The target is a Streptomyces protein of peptidase inhibitor family I36.

Target sequence: MRKILTALGTTGLMAGLMLGGPAQAQAVEAAAWECPTKSVCFYTGVGGTGQRCAWPGAQNDPDWRSGDLKCSWAGSASVGSLRVMPNAAGSVSYYPNANYGGGRTCLTSGAAGIEISFKAEPRILSHKTSSSGCSV

Starting minibinder sequence: QSYFLRDLDSLEDDLAAVIEESRNGGEQHVEVELPSKRSPDGATIIFNITISPNHVVIRDEDGRVLMVMEFDEEESSEVRADFIVDMLEAEA

Backbone model:
Amino acid sequence: MRKILTALGTTGLMAGLMLGGPAQAQAVEAAAWECPTKSVCFYTGVGGTGQRCAWPGAQNDPDWRSGDLKCSWAGSASVGSLRVMPNAAGSVSYYPNANYGGGRTCLTSGAAGIEISFKAEPRILSHKTSSSGCSV
Amino acid sequence: QSYFLRDLDSLEDDLAAVIEESRNGGEQHVEVELPSKRSPDGATIIFNITISPNHVVIRDEDGRVLMVMEFDEEESSEVRADFIVDMLEAEA
């Protein structure tokens, strides 16, 4: 029923300890589930892998393809996983269309946050967060 | 109607049938028992699911709402069931 992706977080990288130097060396793929504090993150791969889009302060975004925060893969790749960081939000709701359109899926995250991988591979163009858990 | 679903091999098909029933007879109640990822062998978790014609509410055993899923009316019962099962397995 569920299949675990064999996606690798890293490849034969030569990235070193260089921090923002003149070398544009390939980045070392970070460990799974990397997400800034108090943020909501969505990933193209399962288990917090692949390309990531992050929303600092767990802010709402009515259109992932426009505005101050653009998610470069929105609309062209599906979402493999999401993370709500501890104390970032009580719940996250996501929508297939911009402007909170289409069928909503809401996940309660609570104070501890949540890490969820999707087999359904939703395509997402907007999301909201709330300080409360999901309501009926 | 109330249903208890514990046969993992048929879970998706059973849920699709209940979803189809909700379109004709309104709200249905389902308990789904799944193996828990957090517990030793033999432990299970029960989800309490309320299936309405256009949305689904999933609760834990204490009644706390874990998820709400809203569907467009054109989405088939099979597609909805597949999505629900995937989400239950992610939560278990």
């Amino acid at each position: 029923m569920r299949k675990i992706l064999t996606a690798l977080g890293t490849t034969g990288l030569m990235a070193g300890l260089m921090l923002g130097g003149p070398a544009q060396a390939q980045a070392v793929e970070a460990a799974a589930w990397e997400c800034p504090t108090k943020s909501v993150c969505f990933y193209t791969g399962v288990g917090g892998t692949g390309q990531r889009c992050a929303w600092p302060g767990a802010q709402n975004d009515p259109d992932w393809r426009s505005g101050d925060l653009k998610c470069s893969w929105a609309g062209s790749a599906s979402v493999g996983s999401l993370r709500v960081m501890p104390n970032a939000a009580g719940s996250v709701s996501y929508y297939p269309n911009a402007n909170y359109g289409g069928g909503r899926t809401c996940l309660t995250s609570g104070a501890a946050g949540i890490e969820i991988s999707f087999k359904a591979e939703p395509r997402i163009l907007s999301h909201k967060t709330s300080s409360s858990g999901c309501s009926v | 109607q109330s249903y208890f679903l514990r046969d993992l091999d048929s879970l998706e098909d059973d849920l699709a049938a209940v979803i189809e029933e909700s379109r004709n007879g309104g709200e249905q109640h389902v308990e789904v028992e799944l193996p828990s990822k957090r517990s030793p062998d033999g432990a299970t978790i029960i989800f309490n699911i309320t299936i309405s014609p256009n949305h689904v509410v999933i609760r834990d055993e204490d009644g706390r709402v874990l998820m709400v899923m809203e569907f467009d009316e054109e989405e088939s019962s099979e597609v909805r069931a597949d999505f629900i099962v995937d989400m239950l397995e992610a939560e278990a």

All structures and binding outcomes here are computed predictions, and none comes from an experiment.

## Mutant 1

Problem: How does D86Y+E91K in the binder's second helix compare with the starting design?

Solution: It is inferior by the score. Binder D86 touches target K119 and hydrogen-bonds to the A120 backbone, whereas Y86 bonds to the target's S117 backbone. K91 trades faint contact with target I114 and I116 for a hydrogen bond to the T108 backbone. The helix also loses a salt bridge and two nonpolar contacts, which may outweigh the new bonds.

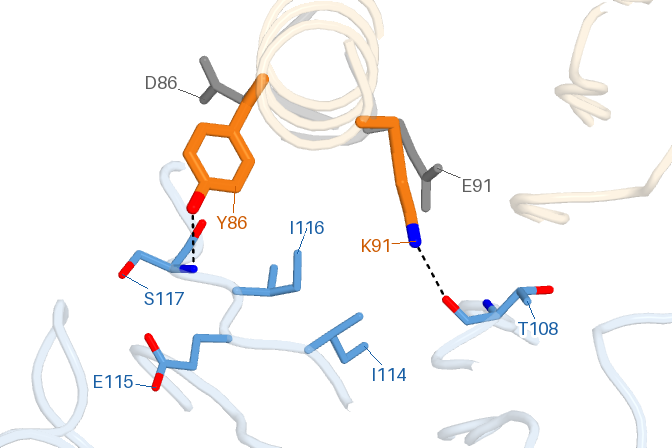
D86Y+E91K is shown near target T108, I114, I116 and S117, with old side chains gray, new ones orange and target residues blue. Each close-up shows one of several predicted models, with close polar atoms joined by dashes; the text goes by what most predictions agree on, which may be fewer bonds.

## Mutant 2

Problem: What does the more hydrophobic pair R64I+A90L do?

Solution: It is predicted to destabilize the complex. Binder L90 rests against target I116, which alanine only grazes, but loop residue I64 loses arginine's light contact with target T108 and G110. Binder M87 also leaves target F118, so the leucine may merely exchange one nonpolar contact for another.

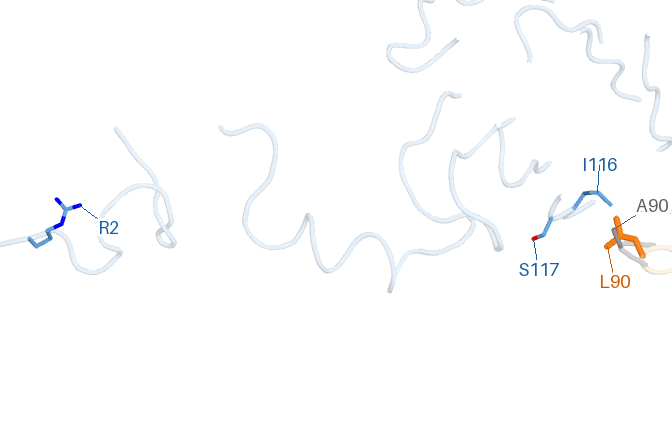
A90L is shown with target I116 and S117.

## Mutant 3

Problem: How does R64S+E70R fare?

Solution: This mutant is far inferior by the score. Binder E70, in strand 5, forms a salt bridge with target R104. R70 keeps the backbone hydrogen bond but puts two positive charges together, so repulsion is the likely cause. Binder S64 also gives up a faint loop contact.

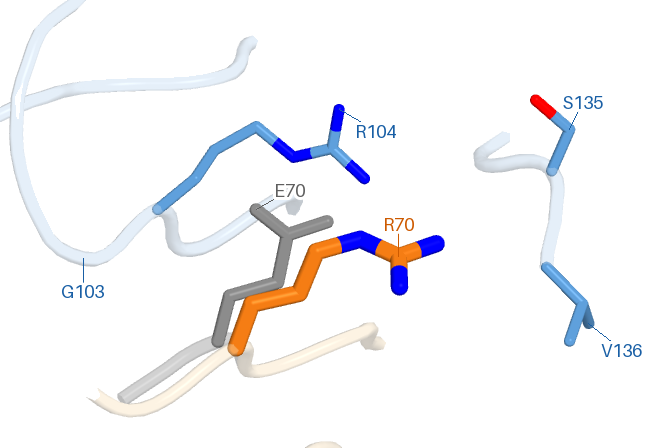
E70R is shown with target G103 and R104.

## Mutant 4

Problem: What follows from E70A+D72P, which removes two acidic side chains?

Solution: The complex is predicted to be destabilized. Binder A70 retains the backbone bond to target R104 but cannot form the salt bridge. In the following loop, P72 loses aspartate's slight contact with target G102 and G103, and proline may constrain the backbone. The two effects cannot be separated here.

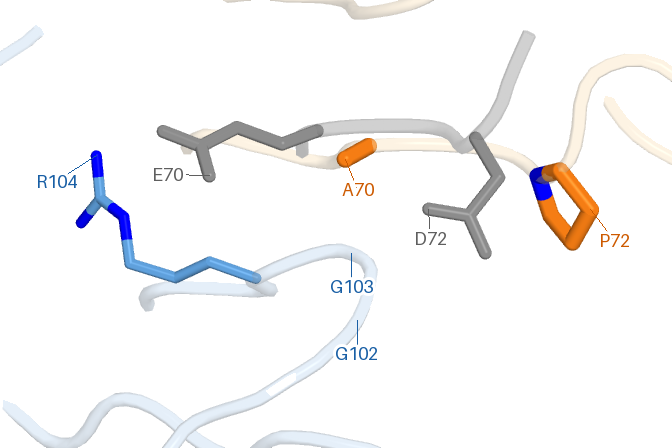
E70A+D72P is shown with target G102, G103 and R104.

## Mutant 5

Problem: Does K37I+L66M alter the predicted binding?

Solution: The score is essentially unchanged. Binder loop position 37 has no lasting target contact with either residue. Position 66, in strand 5, hydrogen-bonds to target T108 through its backbone, which methionine does just as leucine does.

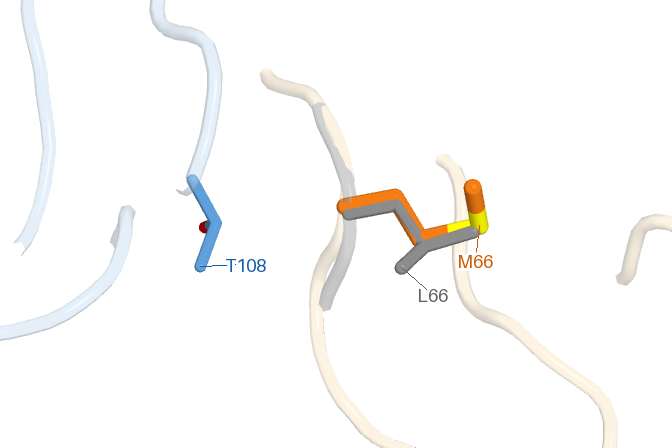
L66M is shown with target T108.

## Mutant 6

Problem: What happens with E70A+F83M?

Solution: It is about level with the best design so far. The salt bridge to target R104 disappears, and helix residue M83 keeps phenylalanine's contact with target A120 but not T105. Binder M67 and M69 now touch target T105, perhaps compensating. Losing this bridge is evidently tolerable in some combinations.

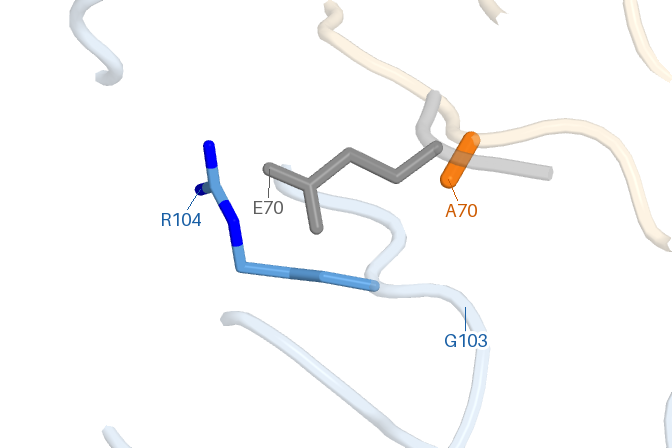
E70A is shown with target G103 and R104.

## Mutant 7

Problem: Where does E70R+E89Q stand?

Solution: It is predicted to destabilize the complex greatly. Binder R70 again faces the like charge of target R104, while neutral Q89 loses the helix's salt bridge to target K119. E70R is common to this result and mutant 3, which points to repulsion as the main cost.

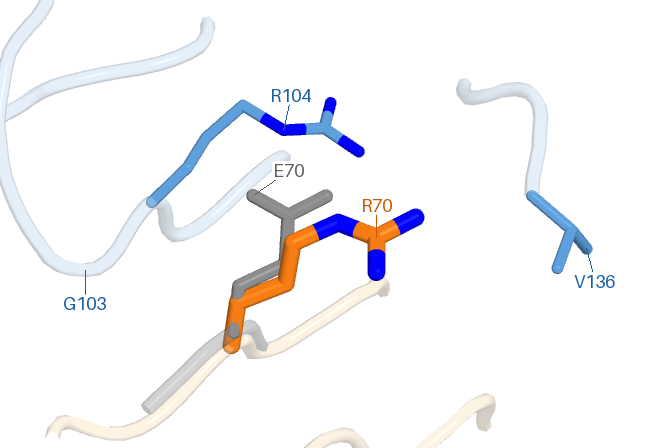
E70R is shown with target G103, R104 and V136.

## Mutant 8

Problem: What is the effect of the conservative pair R64K+V68I?

Solution: The score hardly moves. Binder K64 still brushes target T108. In strand 5, I68 preserves the backbone bond to target C106 and reaches C134, S135 and V136, but these extra contacts bring no evident net gain.

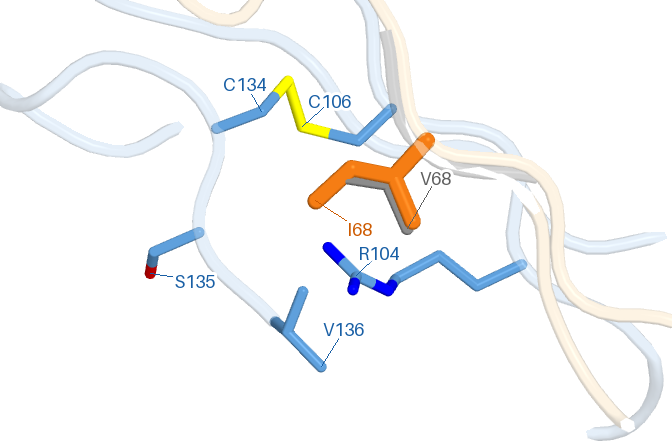
V68I is shown with target C106, C134, S135 and V136.

## Mutant 9

Problem: How does the binder's second helix respond to F83M+E89I?

Solution: Predicted stability stays about the same. Binder M83 holds on to target A120 while letting go of T105, and I89 drops the salt bridge to target K119. New hydrogen bonds from binder E70 and D72 to the target backbone may offset these losses.

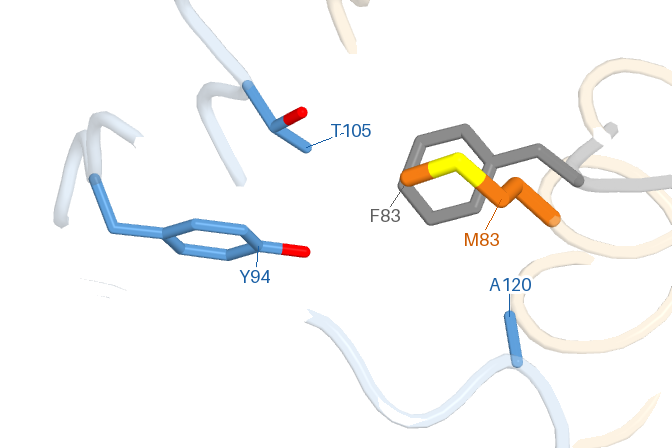
F83M is shown with target Y94, T105 and A120.

## Mutant 10

Problem: What comes of V68L+E70Y, which enlarges two residues in strand 5?

Solution: The result is inferior by the score. Both residues keep their backbone bonds, to target C106 and R104 respectively. Y70 lies against target G103 and R104 but forms no salt bridge, and L68 adds no contact. Since alanine at 70 can be tolerated, the lost charge may not be the whole explanation.

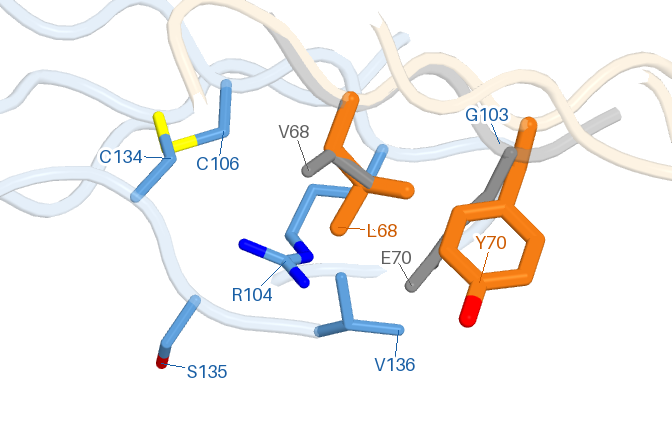
V68L+E70Y is shown with target G103, R104, C106 and V136.

## Mutant 11

Problem: How does E73D+E89I compare with the best design so far?

Solution: The two are comparable by the score. Binder loop position 73 stays clear of the target, and I89 again gives up the salt bridge to target K119. That bridge appears dispensable here, possibly because exposed charge pairs gain little over being solvated.

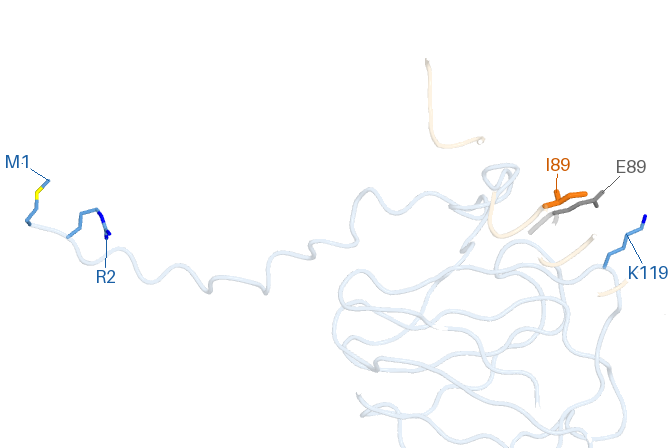
E89I is shown with target K119.

## Mutant 12

Problem: Does E31R+E61A, which makes the binder less negative, matter?

Solution: It leaves predicted stability much as it is. Neither binder position, 31 in strand 2 or 61 in a loop, engages the target before or after replacement, which probably explains the indifference.

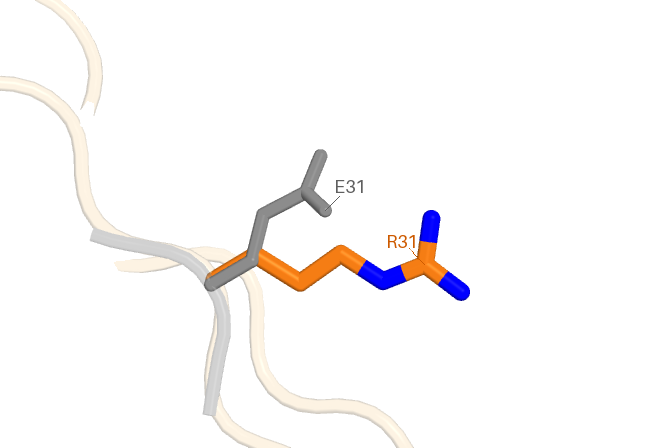
E31R is shown, with no target residue near enough to draw.

## Mutant 13

Problem: What does the single replacement M69Q in strand 5 do?

Solution: It is predicted to stabilize the complex. Binder M69 only skims target R104 and T105, whereas Q69 sits against T105 and hydrogen-bonds to it and to the R104 backbone. An amide plausibly suits this polar spot better than methionine's thioether. Binder V68 also gains contact with target C134 and S135. M69Q is carried forward.

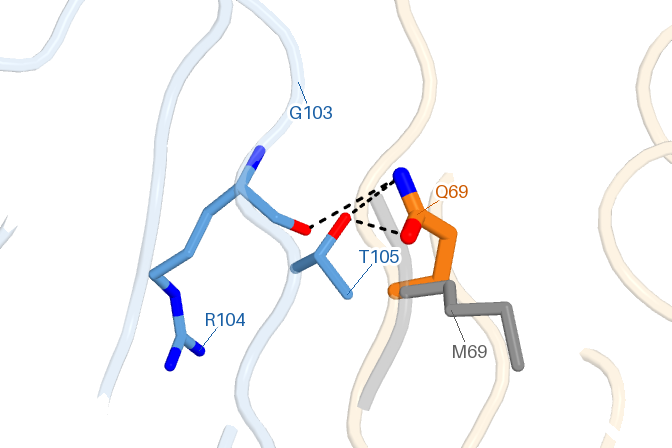
M69Q is shown with target G103, R104 and T105.

## Mutant 14

Problem: With Q69 in place, how does D72E+E91Y fare?

Solution: It is superior by the score. The longer E72 turns the binder loop's faint touch into contact with target G102 and a hydrogen bond to the G103 backbone. Helix residue Y91 lies against target I116, which glutamate scarcely reaches, and an aromatic ring should suit that nonpolar surface. Binder A90 also meets target I116. Either replacement could be responsible, and both are carried forward.

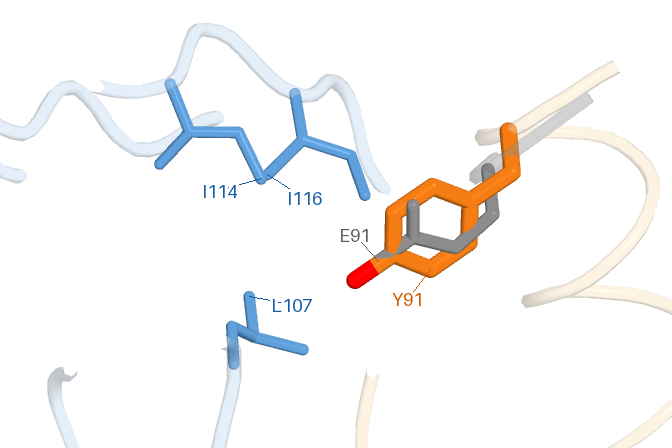
E91Y is shown with target L107, I114 and I116.

## Mutant 15

Problem: What does H55E+E89I do to the best design so far, now mutant 14?

Solution: Destabilization of the complex is predicted. Binder H55, in strand 4, rests against target V136, which E55 hardly touches, and I89 loses the bridge to target K119. Binder V68 also parts from target C134, S135 and V136. E89I is tolerated in two earlier mutants, so suspicion falls on H55E, whose charge may sit poorly by the target's C-terminal valine, though it is not tested alone.

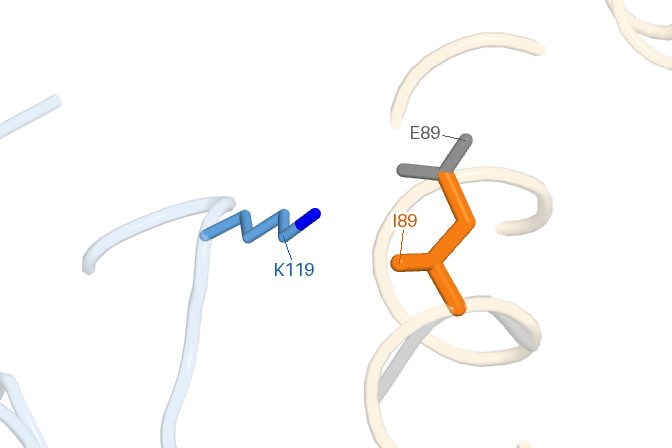
E89I is shown with target K119.

## Mutant 16

Problem: Does shortening a binder loop side chain with E74D have an effect?

Solution: The score shows no real difference. The charge is preserved, and neither residue makes a persistent contact with the target.

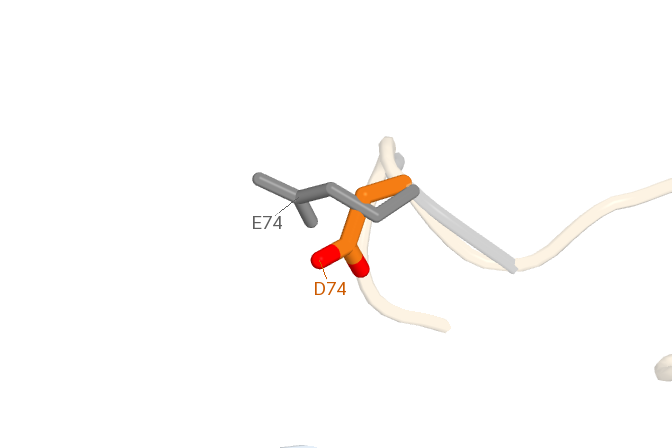
E74D is shown, with no target residue within drawing range.

## Mutant 17

Problem: How does R64N+F83Y compare with the best design so far?

Solution: They are roughly tied by the score. Binder Y83 keeps its contact with target A120 and adds hydrogen bonds to Y94 and T105, as its hydroxyl allows. However, binder N64 loses light contact with target T108, S109 and G110, and binder E72 loses its bond to target G103. Gains and losses may cancel.

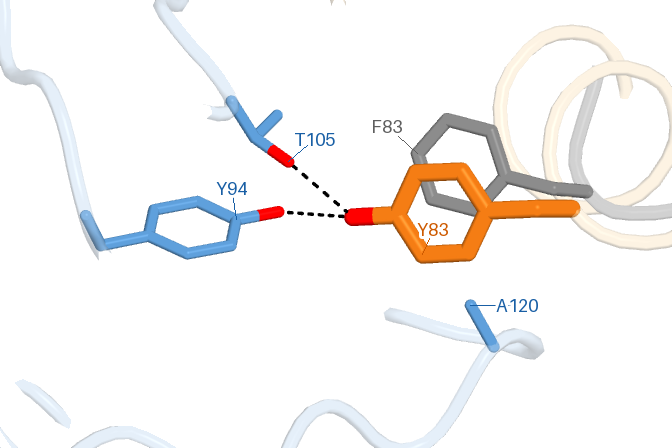
F83Y is shown with target Y94, T105 and A120.

## What the target wants

The overall best is mutant 14, which carries M69Q+D72E+E91Y and is superior to the starting design by the score.

Final sequence: QSYFLRDLDSLEDDLAAVIEESRNGGEQHVEVELPSKRSPDGATIIFNITISPNHVVIRDEDGRVLMVQEFEEEESSEVRADFIVDMLEAYA

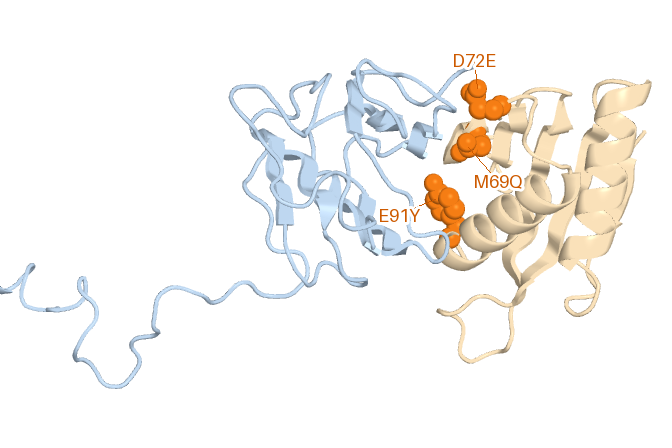
The whole final complex is shown with the target pale blue, the binder pale orange and the side chains of M69Q+D72E+E91Y as orange spheres.

The predictions favor a binder strand that pairs with the target, through backbone bonds from binder 65 and 66 to target T108, 68 to C106 and 70 to R104. Along it, they favor nonpolar M67 against target L107, valine or isoleucine at 68 by the target's C-terminus, and glutamate at 70 opposite target R104. Glutamine at 69, bonding to target T105, is the only gain traced to a single replacement.

In the binder's helix, the favored design sets F83 against target A120, with methionine or tyrosine tolerated, M87 against target F118, and A90 and Y91 against target I116. The benefit of Y91 is seen only together with E72, which reaches the target's G102 and G103. Binder D86 and E89 pair with target K119, though E89 appears the less essential kind of contact, since isoleucine can replace it at little predicted cost.

Above all, the predictions disfavor arginine at binder 70. Tyrosine at 70 or 86, leucine at 90, proline at 72 and glutamate at 55 also warrant caution, although each is seen only alongside another replacement.